Mutations in a minibinder designed against RepB

The target was RepB from Stenotrophomonas, of which the sequence used here may represent one domain. The site combined a loop near the N-terminus with several helices, and offered both a hydrophobic patch and a surface rich in arginine.

Target sequence: MSNALPTIRRRREYTAPEIAKALGVSVRTVRRRVAESRADYEQRAAERRAFVAEQRAQGVPLVDIAQRMGTTVDAVKSLHKQARKEATG

Starting minibinder, 88 residues: SREEFLEEAARRALMAIAFAMQLARAEAAARGGRVSREEFLRDFRREFEEILEDVLEHLRRSKGYSPEKLDEVREISTNIFKNFVRQQ

Predicted complex (target, then binder):
Amino acid sequence: MSNALPTIRRRREYTAPEIAKALGVSVRTVRRRVAESRADYEQRAAERRAFVAEQRAQGVPLVDIAQRMGTTVDAVKSLHKQARKEATG
Amino acid sequence: SREEFLEEAARRALMAIAFAMQLARAEAAARGGRVSREEFLRDFRREFEEILEDVLEHLRRSKGYSPEKLDEVREISTNIFKNFVRQQ
């Protein structure tokens, strides 16, 4: 296991210590990257929701929004639902 | 040695790929798994590039790698990433 190449199909995630050892960085560095990734994701998620809401306000069909975003119609439906929930809260 | 440098760069790149994949999968799961293949690959590449920059900064600060050596690590790692993605 120690010298095996990482595999996409591994069922269990690598831990921060395992990642840190293989990358040659501190565990703190790995944990900071995870935290920063989560924060960046939240910002991008908000931007995606706002984009869908704007497109819908302009009358753009969900299928066309999905094509413009390079994503699925189901993803656009979910974003639209979330955006409407935020607007009523 | 040269061989040790290349082997370590390759192992590091493969772990960076695995870590980036974990992060991209977590983002996809947070969206209910409703992510197109194209969108997932963009997220995956972005995470890999950010991890690589963290690694390069560490190598610069803690190992004293020259700009030329850092560029070589970046090239090796990026090529390994490209090959990995193409084989998917």

All structures and binding effects described here were predicted, and none was measured. Each design was made from, and compared with, the best one so far, called the baseline. Residues belong to the binder unless assigned to the target.

Design 1, Q22I/S36M, was predicted to be a strongly affinity-reducing change. In the baseline, Q22 in helix 1 lay against target E13 and Y14 and hydrogen-bonded to the latter's backbone, while loop residue S36 bonded to the backbone of target G70. Neither new side chain could form such bonds, which may explain why the variant could not be placed reliably on the target.

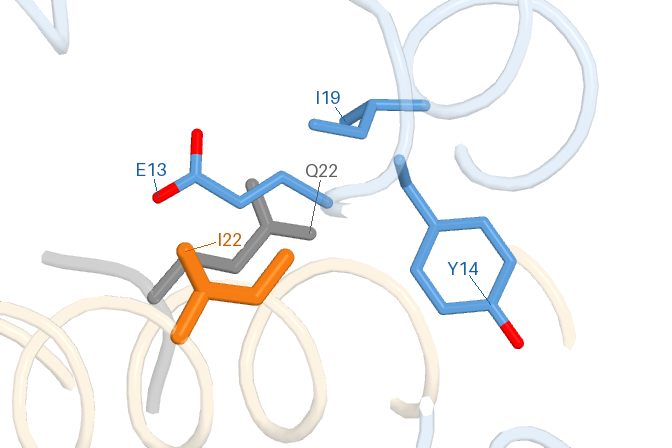
Q22I near target E13, Y14 and I19, with the old side chain gray, the new one orange and target residues blue. These views use one predicted model apiece and draw its polar contacts as dashes; the discussion ignores those that don't recur across predictions.

By the model's reckoning, design 2, M15V/Q22I/V55L, was a weaker binder than the baseline. V15 in helix 1 kept its place against target Y14, I19, A22 and L23, and L55 in helix 2 still met target L23. I22, however, lost the backbone hydrogen bond and only grazed target I19 and V34, and the binder shifted. Position 22 was thus a plausible source of the loss.

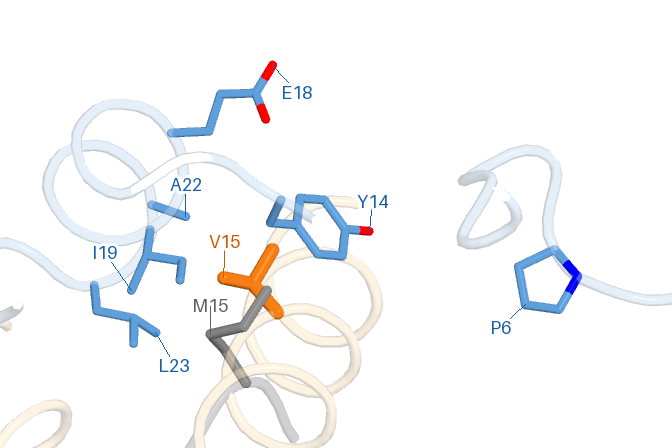
M15V among target P6, Y14, E18, I19, A22 and L23.

Predicted binding was severely impaired in design 3, Q22V/E27D/E47R. Previously, E27 in helix 1 had formed a salt bridge with target R44, and both it and E47 in helix 2 had hydrogen-bonded to target S37. No dependable complex emerged, but removing the Q22 amide and adding positive charge near the target's arginines could each have contributed.

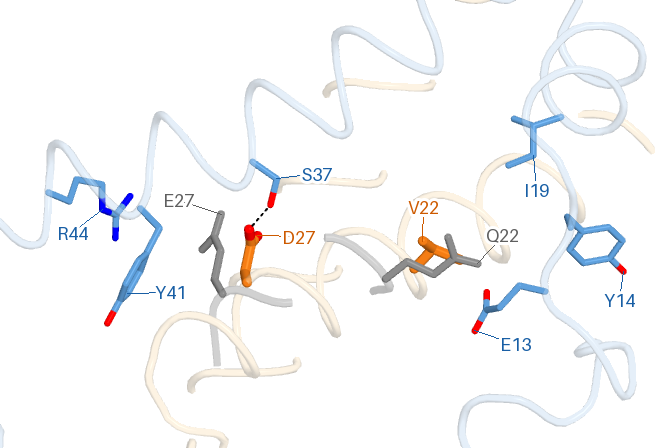
E27D and Q22V with target E13, Y14, I19, S37, Y41 and R44.

Compared with the baseline, design 4, carrying E27D/E47Y, showed a gain in computed affinity. The shorter D27 gave up the bond to target S37 but formed salt bridges with both target R38 and R44, while staying against target Y41. Y47 rested on target S37 instead of hydrogen-bonding to it. Aspartate may have fitted the arginine pair better, although the two mutations were not separated. Both were carried forward as the new baseline.

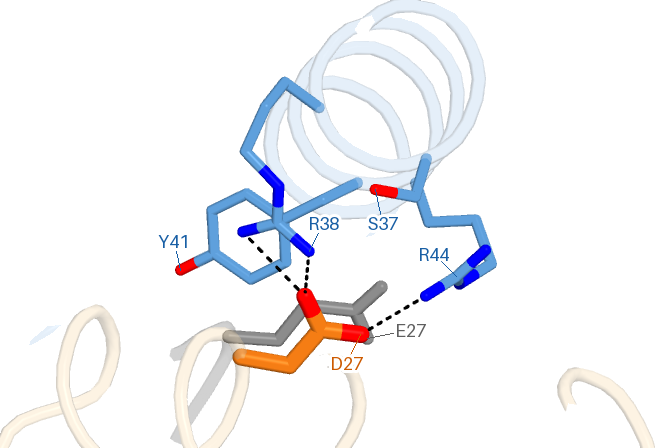
E27D with target S37, R38, Y41 and R44.

Design 5, Q22N/I51V, was expected to bind far more loosely than the baseline. I51 in helix 2 had leaned on target R33, and the variant's position was too uncertain to assign new contacts. Asparagine retained an amide at position 22 but, being one carbon shorter, may not have reached the backbone of target Y14.

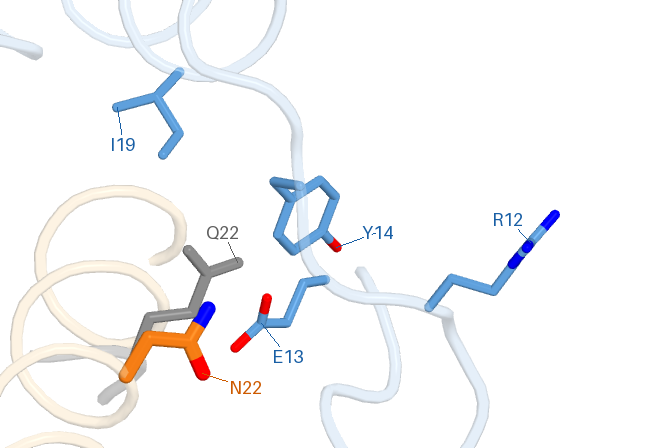
Q22N with target R12, E13, Y14 and I19.

As a result of R12F/S36D/D54N, design 6 lost much of its predicted affinity. The binder settled in a different arrangement, with position 12 in helix 1 moving from target L23 to target I8. S36 had only brushed target G70, and D36 found no lasting partner. In helix 2, neutral N54 lacked the salt bridge from D54 to target R33, which may have helped hold the original orientation.

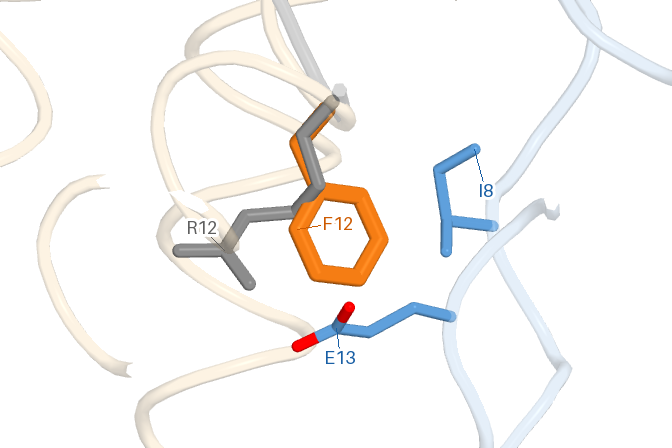
R12F with target I8 and E13, the two binders superimposed.

Design 7, R12Y/E50K/Q88I, was modelled as a strongly affinity-reducing change and had no well-defined placement. R12 had contacted target L23 and E50 in helix 2 had paired with target R33, whereas the terminal Q88 had no steady partner in this baseline. Repulsion between K50 and target R33 was one possible cause, and the aromatic ring at position 12 another.

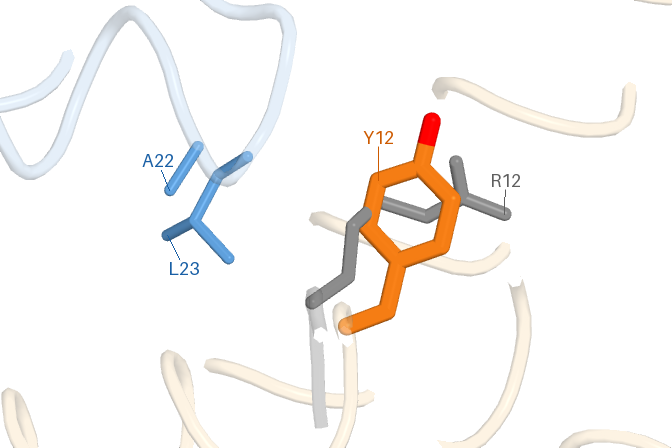
R12Y beside target A22 and L23.

The model rated design 8, R46H/D54P, a weaker binder than the baseline. In helix 2, H46 replaced a like-charge approach to target R44 with a hydrogen bond to target D40, seemingly a useful exchange. However, P54 lost the salt bridge to target R33 and scarcely reached target V25 and T29. That loss, together with proline's tendency to distort helices, probably outweighed any benefit.

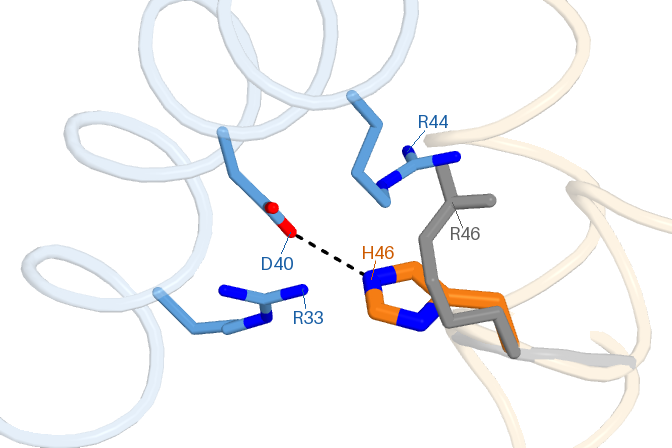
R46H with target R33, D40 and R44, the two binders superimposed.

Predicted binding improved in design 9, R31A/E50I/I80L. R31 in helix 1 had sat close to the like-charged target R48. With alanine there, the backbone hydrogen-bonded to target Y41, and E39 gained a salt bridge with target R48. I50 traded its predecessor's salt bridge for packing against target R33 and removed a negative charge near target D40. L80 in helix 3, like I80, made no persistent target contact, while I17 and A18 newly met target I8. Relief of charge repulsion was a reasonable explanation, though no mutation could be credited alone. All three entered the baseline.

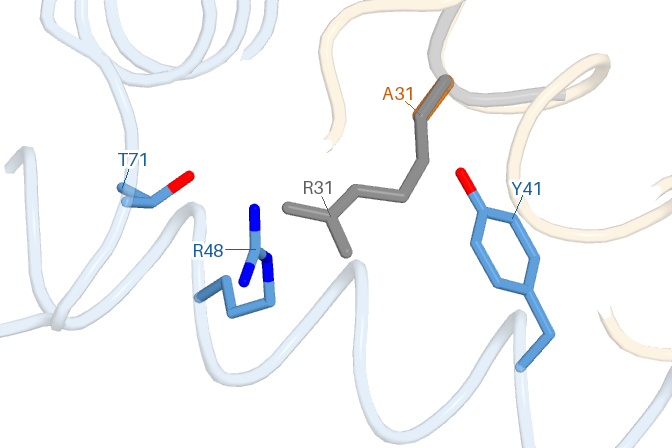
R31A with target Y41, R48 and T71.

Relative to this baseline, design 10, carrying R11L/D27K/I51L, showed a large loss of computed affinity. K27 still touched target Y41, but the salt bridges to target R38 and R44 gave way to a positive charge beside the latter, probably a costly reversal. L11 in helix 1 lost the contact R11 had made with target P6, and E39 lost its bonds to target R48 and T71. Fuller contact between L51 and target R33 did not compensate.

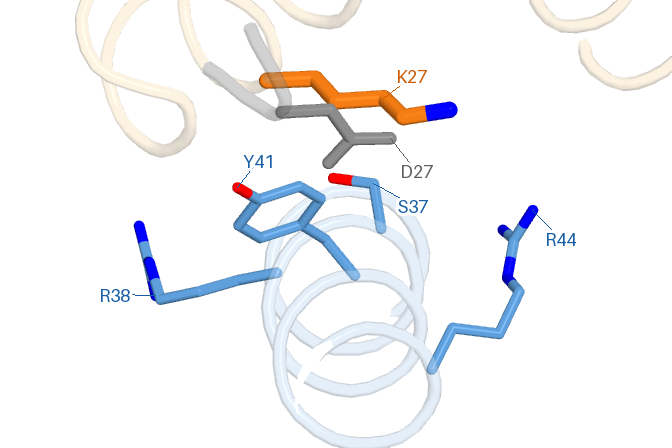
D27K with target S37, R38, Y41 and R44.

Design 11, R25Q/D27N, was expected to bind more loosely than the baseline. R25 in helix 1 had only skimmed target R9 and R10, and Q25 had no regular partner. N27 stayed against target Y41 but lost both salt bridges, although D43 gained one with target R44. Because asparagine resembles aspartate in shape, this suggested that the charge at position 27 mattered.

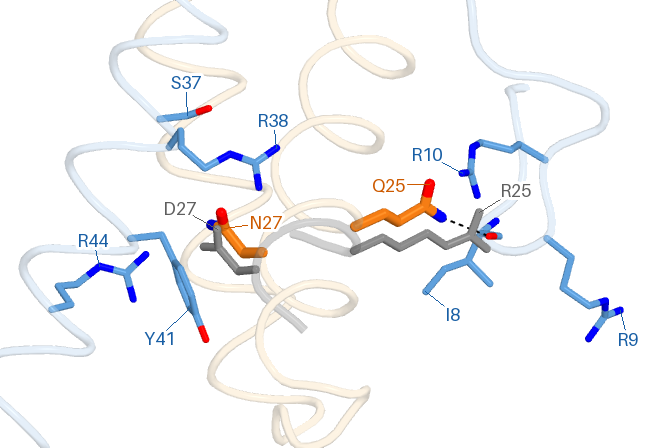
D27N and R25Q with target I8, R9, R10, S37, R38, Y41 and R44.

With R12F/R34F/D43E, design 12 lost a great deal of predicted affinity. F12 kept the contact with target L23, loop position 34 moved from target A75 and S78 to target D74 and A75, and E43 in helix 2 turned a marginal contact with target R44 into a salt bridge. Elsewhere, Y47 lost a hydrogen bond to that arginine and A18 left target I8. These contacts did not readily explain so large a decline.

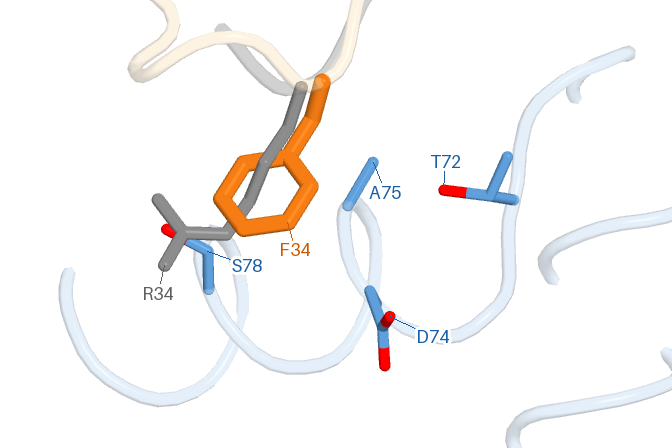
R34F with target T72, D74, A75 and S78.

Design 13, I17F/R25Q/Q88E, was computed to be a strongly affinity-reducing change. I17 in helix 1 had rested on target I8, and in this baseline Q88 hydrogen-bonded to target R9. The variant docked differently, with none of the three new residues steadily engaged. Phenylalanine may have been too bulky beside the target's N-terminal loop, but its effect was not isolated.

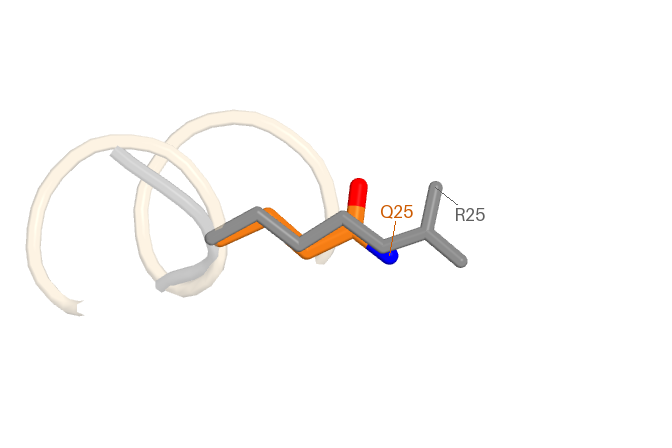
R25Q, with the two binders superimposed.

According to the model, design 14, R12L/A30Q/E39K, was a far weaker binder than the baseline, and it yielded no reliable complex. R12 had met target L23, A30 in helix 1 had lain against target Y41, and E39 in helix 2 had bonded to target R48 and T71. K39 could have repelled that arginine, and Q30 could have crowded the tyrosine.

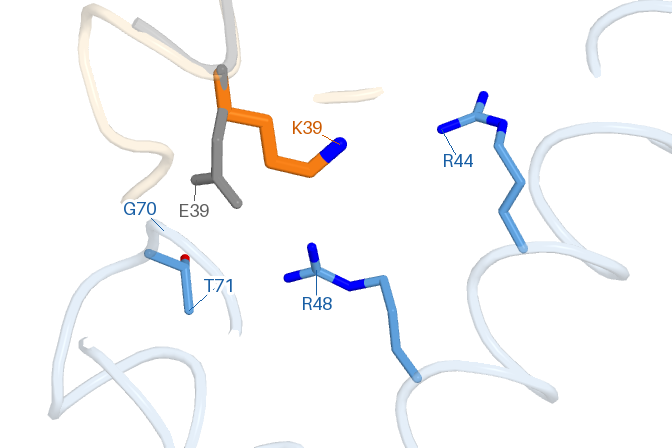
E39K with target R44, R48, G70 and T71, the variant overlaid on the baseline.

Modelled binding was impaired in design 15, R46G/H58L. G46 gave up the salt bridge that R46 made with target D40 in this baseline. L58 in helix 2 still touched target V25 but lost the histidine's hydrogen bond to the backbone of target G24. The missing polar contacts, and perhaps glycine's flexibility within a helix, could account for the result.

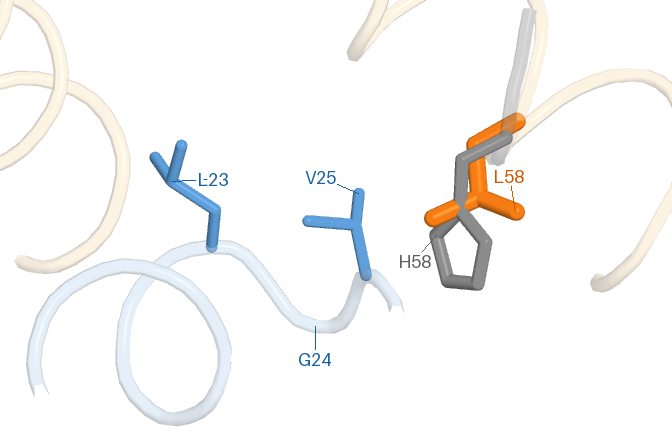
H58L beside target L23, G24 and V25.

Against the baseline, design 16, carrying A18D/Q88D, showed a large loss of predicted affinity. A18 in helix 1 had nestled against target I8 and Y14, a largely nonpolar setting probably ill suited to a carboxylate. The binder adopted another orientation, in which D18 met target I19 and D88 lacked the earlier bond to target R9.

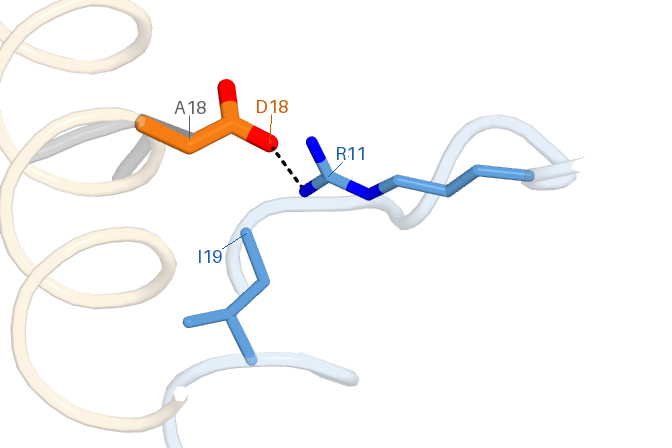
A18D with target R11 and I19, the two binders superimposed.

As a result of L23Y/A26Q/Y47T, computed affinity fell steeply in design 17. In helix 1, L23 had fitted against target V34 and S37, and A26 had just reached target R38, while Y47 in helix 2 had engaged target S37 and R44. In the rearranged complex, Y23 lay on target N3, L5 and P6, T47 grazed target L5, and Q26 had no stable contact. The larger side chains on helix 1 may not have fitted the original site.

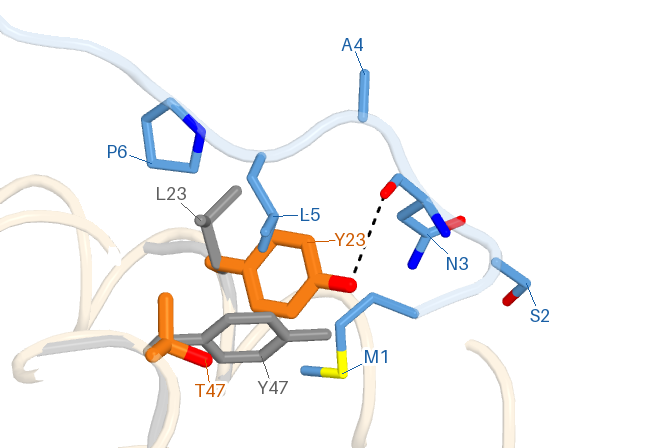
L23Y and Y47T with target residues M1 to P6, the two binders superimposed.

The best design overall was design 9, which carried E27D/R31A/E47Y/E50I/I80L relative to the start. Its predicted binding was far better than that of the starting design, and its interface was modelled with confidence.

Final sequence: SREEFLEEAARRALMAIAFAMQLARADAAAAGGRVSREEFLRDFRRYFEIILEDVLEHLRRSKGYSPEKLDEVREISTNLFKNFVRQQ

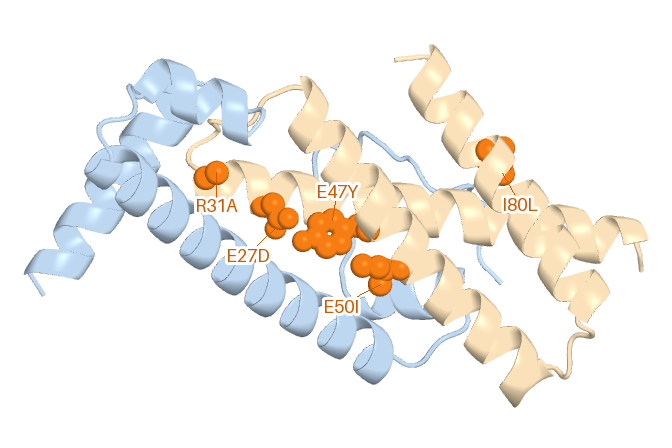
The final complex, with the target pale blue, the binder pale orange and side chains that differ from the start shown as orange spheres.

The predictions favored a nonpolar face on helix 1, with L14, M15, I17 and a small A18 covering the target's N-terminal loop and neighboring helix, and F19 and L23 against target V34 and its surroundings. Beside this face, they favored glutamine at position 22 to reach the backbone of target Y14, and histidine at 58 for that of target G24. The target's arginines were best met by D27 (target R38 and R44), E39 (target R48) and D54 (target R33), together with uncharged A31, Y47 and I50.

Because mutations always came in groups, these individual preferences remained inferences. With that limit, the predictions argued against positive charge at positions 27, 31, 39 and 50, a carboxylate at 18, added bulk at 17, 23 and 30, and proline or glycine in helix 2. They also favored retaining R12 and Q22, since every design that replaced either fared worse.